Interface edits in a minibinder against ATP synthase subunit delta

Target, Cytophaga ATP synthase subunit delta (possibly one domain of it): MKETRVAYRYAKSLIDLAAENGVLDRVNADMAGIESVFKQNHQLVAVMKNPIVQGDKKHAILEALFGGKVDNFTMSLLSLLTKKHREAVVFEISSEFQRQYREKMGIKIVEVTTTQPITEDQRANFKAIMASKASKVELIEKIDEKILGGFVLKMDDQQIDESVIAKLNKIKNKFTEQVINY

Starting binder, 71 residues: DARFIRGLRRALGRFPWNPEERREAREILRLAKTGDQEETLMLAFSLIARFYAADDDDDDDDDEEERRRRR

Backbone model:
């Protein structure tokens, strides 16, 4: 996707500059904050994508939201984007930066889905299961009653699906295949 | 700030610049000593982003078409 390629380039440029200047962790925190603001305000996304809105106005909005609250490296990127008329990708850059940051720092995100909040013992067990696959693990907990029980663990392209719904579907598929083959 | 200049030099020094780009990188570093830090960073971002854009040949970017139409 073209927006993904643009976001990749700007995020990588910012990581390179921020790392060599010792502000990488601060800029990553800034990117998380920017992402959060955009997630909470769909109108902000719409304004940044609107070609009728003047670039000076888009810059003034970004300055009002983030000026004095983010590192100079972060604000300098936002200013460059308005000069290049690429304000539409600010949200995607914030996400892509955090992805590249985790990759650089060796942090793996493991998403655990259950029907009930997990206990601290279960959390430790999930981290232990994943320790053979990653040296640093950050668990994200989700609740989805539609899985009917059990758990789903997801990391990168890999998934361990021990949900009740998956087991029921496996049984249904075997029954359907037997009927069809006759 | 001496730390800012050192970090900027190290970041820019990681790239296999052609002679013109290396002159641009030196000018950016000269500006870092006396100029606005925001402007210096924007120039450095622009130079590095152009390097990464050389690996991306796709010109179908809608933002570029908007810039062309404004001229």
């Amino acid at each position: 996707m073209k927006e993904t390629r643009v976001a990749y380039r700007y995020a990588k440029s910012l990581i390179d500059l921020a790392a060599e200047n010792g502000v990488l962790d601060r800029v990553n925190a800034d990117m998380a904050g920017i992402e959060s603001v955009f997630k909470q305000n769909h109108q902000l996304v719409a304004v940044m994508k609107n070609p009728i809105v003047q670039g000076d106005k888009k810059h003034a909005i970004l300055e009002a939201l983030f000026g004095g609250k983010v590192d100079n490296f972060t604000m300098s990127l936002l200013s460059l984007l308005t000069k290049k008329h690429r304000e539409a990708v600010v949200f995607e850059i914030s996400s892509e930066f955090q992805r590249q940051y985790r990759e650089k720092m060796g942090i793996k995100i493991v998403e655990v889905t259950t029907t009930q909040p997990i206990t601290e013992d279960q959390r430790a067990n999930f981290k232990a299961i994943m320790a053979s696959k990653a040296s640093k693990v950050e668990l994200i907990e989700k609740i989805d009653e539609k899985i009917l029980g059990g758990f789903v663990l997801k990391m990168d392209d890999q998934q361990i699906d021990e949900s009740v719904i998956a087991k029921l579907n496996k049984i249904k598929n075997k029954f359907t295949e037997q009927v069809i083959n006759y | 700030d001496a730390r800012f200049i050192r970090g900027l030099r190290r970041a820019l020094g990681r790239f296999p610049w052609n002679p013109e780009e290396r002159r641009e990188a030196r000018e950016i570093l000269r500006l870092a000593k006396t100029g606005d830090q925001e402007e210096t960073l924007m120039l450095a971002f622009s130079l590095i982003a152009r390097f990464y854009a050389a690996d991306d040949d796709d010109d179908d970017d809608d933002d570029e078409e908007e810039r062309r139409r404004r001229r």

The site lay on the target's helices, where nonpolar L14, L17, F73, L77 and L80 sat beside S13, S76 and S79, with charged residues including R9, D16, E20 and K83 around them. The binder covered it mainly with helix 3, while helix 1 reached target L17, E20 and F73. All structures and binding outcomes described here were computed predictions, and none was measured experimentally. Each step edited the running best, initially the starting binder, and edits were carried forward only if they improved on it.

Step 1. M42→Q/F45→Q was predicted to bind much more weakly. Binder F45 had lain among target S13, L14, L17, S76, L77 and L80, with binder M42 alongside on target S76, S79, L80 and K83. The variant could not be placed reliably on the target. Polar amides probably suited this leucine-rich surface poorly, although the two edits were not separated.

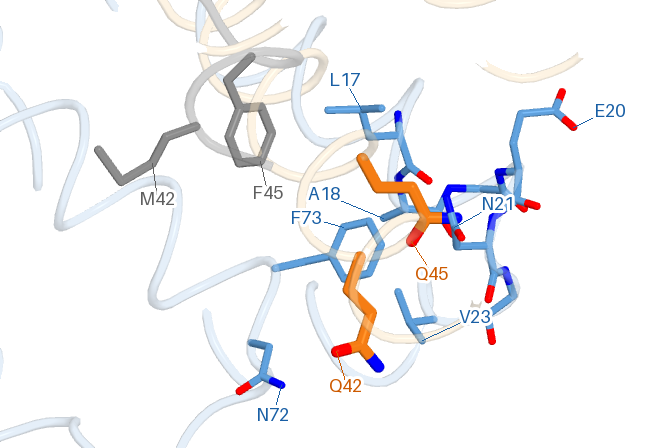
M42→Q/F45→Q overlaid on the earlier pose near target L17, E20, N21 and F73, with old side chains gray, new ones orange and target residues blue. Only one of the repeated predictions is pictured each time, with dashes for its possible hydrogen bonds; the discussion ignores those that don't recur across predictions.

Step 2. D61→S/E66→D left predicted binding about the same. Neither helix 4 position made a lasting contact with the target, before or after. A salt bridge from binder D56 to target R9 disappeared at no evident cost, suggesting that it was dispensable. The edits were not kept.

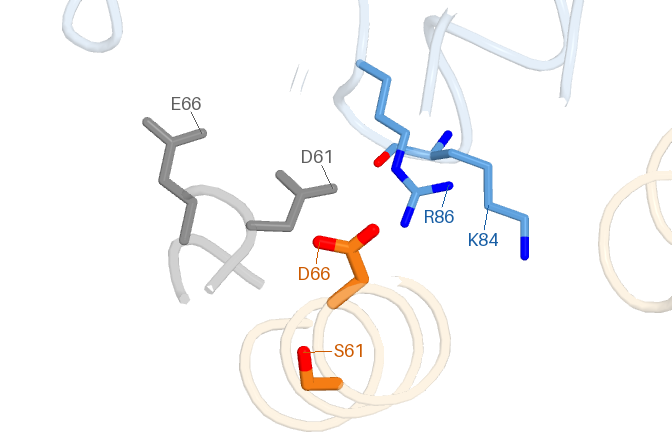
D61→S/E66→D near target K84 and R86, with the old binder overlaid on the new pose.

Step 3. A11→Y/I48→Y was predicted to impair binding severely. Binder A11 in helix 1 had rested against target L17 and E20, and binder I48 in helix 3 against target S13 and L17. No dependable binding mode remained. Two large rings converging on target L17 may have held the helices apart, though either could have been enough.

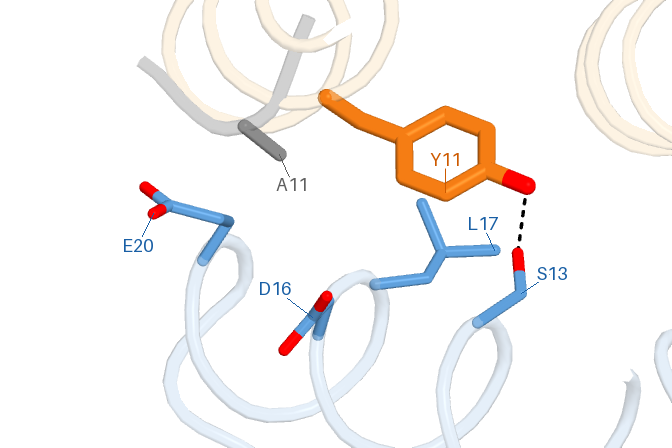
A11→Y beside target S13, D16, L17 and E20.

Step 4. With G7→K/M42→L, the design was predicted to bind far more weakly. Binder G7 in helix 1 had only grazed target E20 and N21, and the variant's position on the target was uncertain. Lysine may have needed room that glycine did not, or leucine may have fitted poorly where methionine had met target S76, S79, L80 and K83.

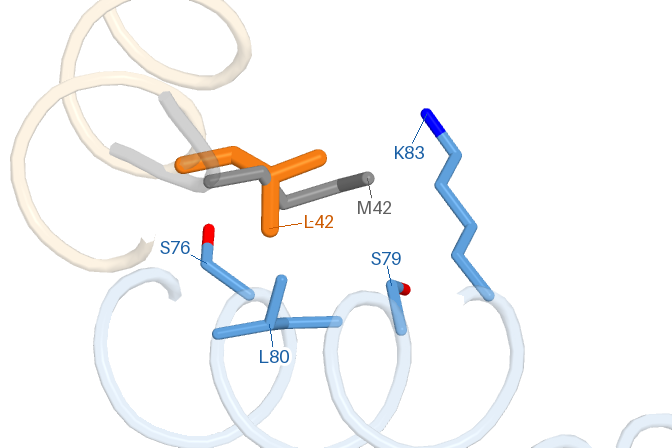
M42→L beside target S76, S79, L80 and K83.

Step 5. M42→K/D63→E made no appreciable difference to predicted binding. Binder K42 retained only target S79 from among methionine's partners, and binder E63 in helix 4 just brushed target K84. Methionine's wider reach therefore seemed to add little, and position 42 appeared able to tolerate a charge. The starting binder remained the running best.

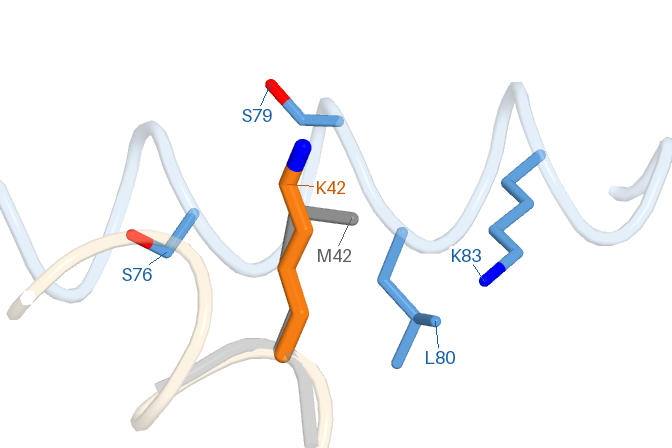
M42→K with target S76, S79, L80 and K83.

Step 6. I48→P was predicted to impair binding greatly. The isoleucine had covered target S13 and L17, whereas the variant had no well-defined placement. Proline lacks the backbone amide hydrogen needed for helical hydrogen bonding, so it probably distorted helix 3 as well as removing a nonpolar contact.

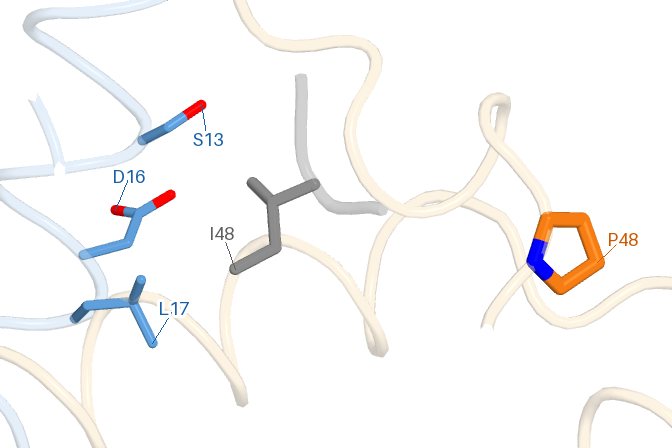
I48→P overlaid on the earlier pose beside target S13, D16 and L17.

Step 7. F45→S was predicted to bind much more weakly. Without the ring that had lain against target L14, L17, L77 and L80, no reliable complex emerged. Small, polar serine presumably left those leucines uncovered. This single edit showed that a change at position 45 was enough to disrupt the modelled interface.

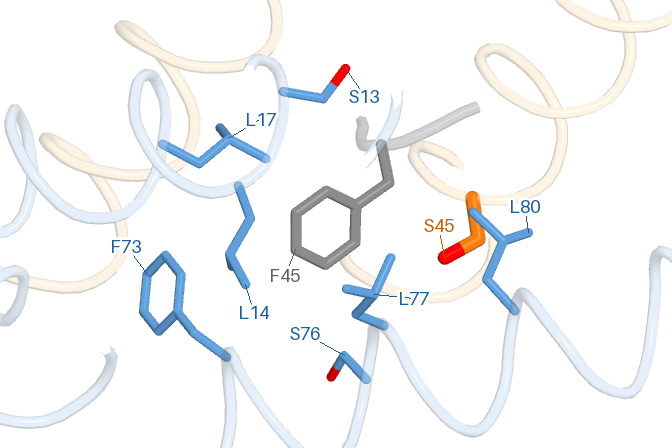
F45→S overlaid on the earlier pose among target L14, L17, F73, L77 and L80.

Step 8. F45→W/Y52→H was predicted to impair binding. Binder Y52 in helix 3 had lain along target R9 and K12 and hydrogen-bonded to target D16. The variant's placement was too uncertain to assign new contacts. Tryptophan may have been too bulky for the space among the target's leucines, or the shorter histidine may have failed to reach target D16.

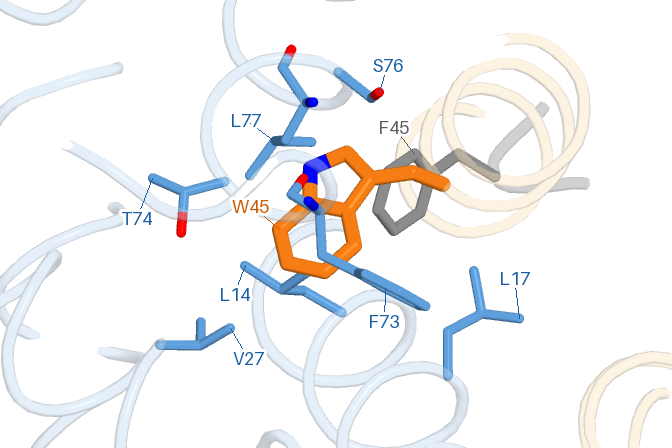
F45→W overlaid on the earlier pose among target L14, L17, F73, S76 and L77.

Step 9. M42→I was predicted to bind much more tightly and became the running best. Isoleucine stayed on target S76 and S79 but no longer reached L80 or K83. Elsewhere, binder Y52 settled against target D16, and binder D56 lost its salt bridge to target R9. A compact, less flexible side chain may have seated helix 3 better against the small serines, but the contacts alone did not explain so large a gain.

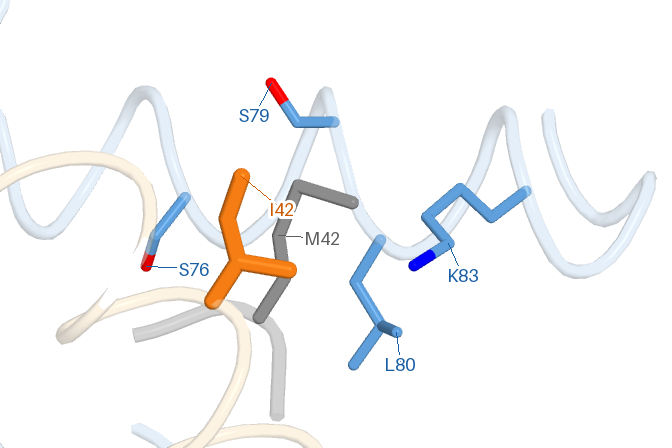
M42→I beside target S76, S79, L80 and K83.

Step 10. I48→R/D56→A was predicted to impair binding severely. The edits put a long, charged side chain where isoleucine had met target S13 and L17, and removed a loop carboxylate that had paired with target R5. The variant found no dependable position. Charge against target L17 was a plausible cause, though the lost salt bridge could have contributed.

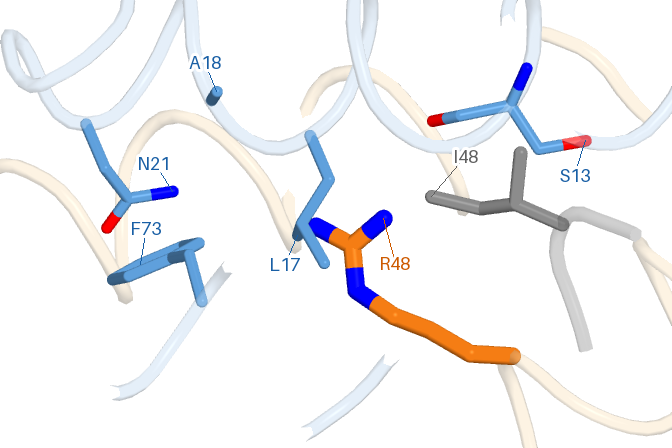
I48→R overlaid on the earlier pose near target S13, L17, N21 and F73.

Step 11. After A11→M, the design was predicted to bind far more weakly. Alanine's methyl group had fitted against target L17 and E20, and with methionine the binder could not be placed with confidence. Since both side chains are nonpolar, size was the likely problem, consistent with the tyrosine tried here in step 3.

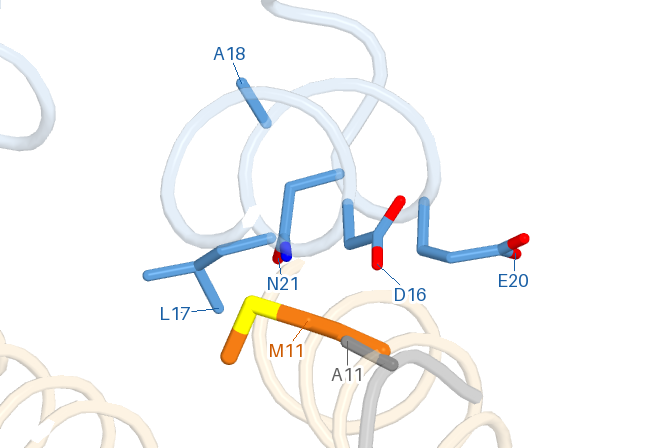
A11→M overlaid on the earlier pose near target D16, L17, E20 and N21.

Step 12. F15→N/D56→Y, both in loops, was predicted to impair binding greatly. Binder N15 lost phenylalanine's contact with target D16, and binder Y56 lay against target Y8 instead of pairing with R5. The binder shifted, gaining contacts that included a hydrogen bond from its R3 to the target N21 backbone, while its I42 left target S79 and its S46 left target L80. Either original loop residue may have helped keep helix 3 aligned.

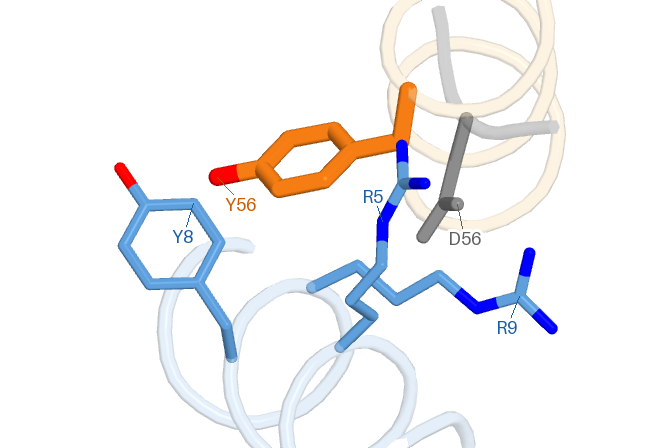
D56→Y with target R5, Y8 and R9.

Step 13. L41→W was predicted to bind much more weakly. In helix 3, leucine had touched target N72 and F73, whereas tryptophan reached L14, L17 and F73. Binder D56 regained its salt bridge to target R9, but binder I42 lost target S79, binder F45 lost target S76, and binder R10 lost its hydrogen bond to the target E20 backbone. The large ring apparently made its contacts at its neighbors' expense.

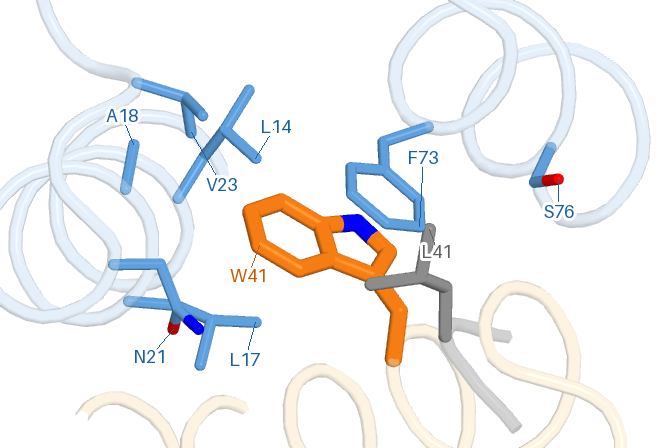
L41→W among target L14, L17, F73 and S76.

Step 14. I42→M/D62→E was predicted to impair binding. Methionine added a contact with target L80, while binder S46 lost its own, and binder L41 moved from target N72 to S76. In helix 4, position 62 switched its salt bridge from target R86 to K2. The result agreed with the preference for isoleucine in step 9, although the second edit may also have mattered.

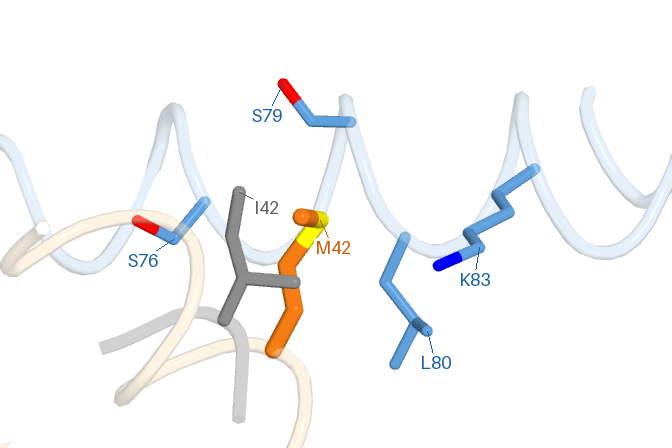
I42→M beside target S76, S79, L80 and K83.

Step 15. F45→I/D60→E was predicted to improve binding, and both edits entered the running best. Binder I45 kept target L14, S76, L77 and L80, gave up Y10 and S13, and gained L17. Binder E38 and L41 now met target S76, and binder I42 reached target L80, while binder F15, L41 and Y52 lost target D16, N72 and S13, respectively. Position 60 in helix 4 had no lasting contact in either form. Closer seating around the smaller, still nonpolar isoleucine was thus the likelier explanation, but that edit was not tested alone.

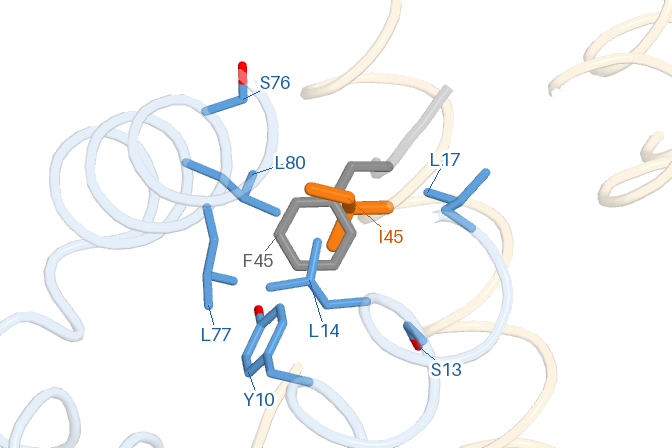
F45→I among target Y10, S13, L14, L17, S76, L77 and L80.

Step 16. E38→S/D61→P left predicted binding essentially unchanged and was not kept. Binder E38 in helix 3 had touched target S76 and hydrogen-bonded to S79, while serine bonded to target N72 instead. Binder L41 also met target N72, binder E39 lost its salt bridge to target K83, and position 61 lost a glancing contact with target K2. One polar contact at this edge seemed able to replace another.

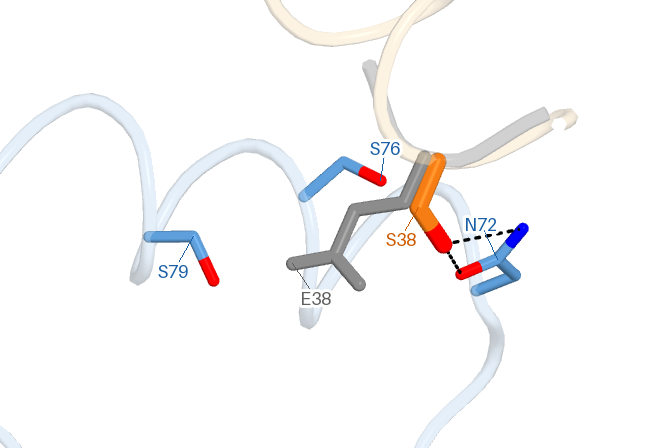
E38→S with target N72, S76 and S79.

Step 17. G35→S/D58→E was predicted to bind about as tightly as the running best, which was retained. Loop position 35 made no persistent target contact with either residue. Binder E58, also in a loop, lost aspartate's salt bridge to target R5, and binder E39 again lost target K83. These ion pairs probably contributed little, as is common for charges exposed to water.

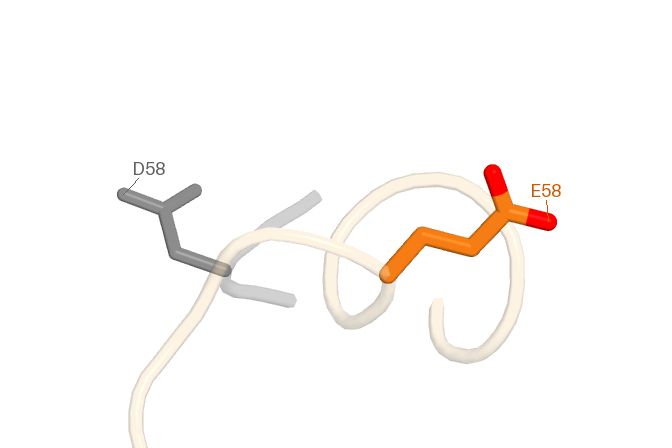
D58→E with the old binder overlaid on the new pose and no target residue near enough to draw.

The best design overall came from step 15 and carried M42→I/F45→I/D60→E. It was predicted to bind much more tightly than the starting binder, with a confidently modelled interface.

Final binder: DARFIRGLRRALGRFPWNPEERREAREILRLAKTGDQEETLILAISLIARFYAADDDDDEDDDEEERRRRR

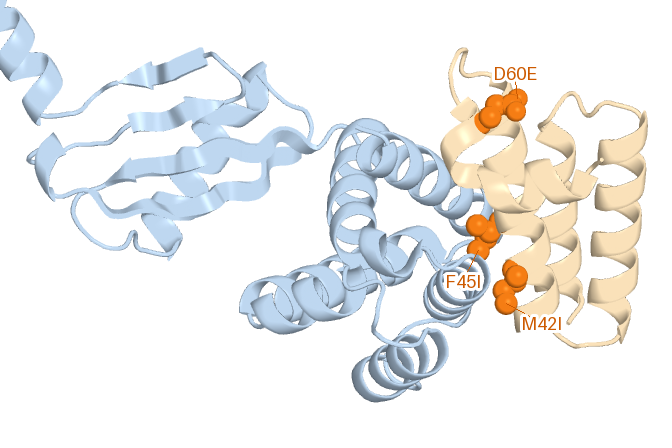
The final complex, with the target pale blue, the binder pale orange and the side chains changed by M42→I/F45→I/D60→E as orange spheres.

Against this target, the predictions favored a closely fitting nonpolar face on helix 3, formed by binder L41, I42, I45 and I48, over the target's leucines, F73 and neighboring serines. Isoleucine at 42 gave the clearest gain. Position 45 called for a substantial hydrophobic side chain, with isoleucine in the best design and phenylalanine also workable. Leucine suited 41, isoleucine suited 48, and position 11 was best left as a small alanine.

Around this core, the favored design paired binder R10 and R14 with target E20, binder Y52 with target D16, and acidic binder residues with target R5, R9, K83 and K84, although several outer salt bridges were lost with little predicted effect. The predictions argued against added bulk at 11 or 41, a small polar residue at 45, and proline at 48. Less directly, because other edits accompanied them, they also disfavored glutamine or tryptophan at 45 and tyrosine or arginine at 48. Side chains that let the whole helix sit well appeared to matter more than the reach of any one residue.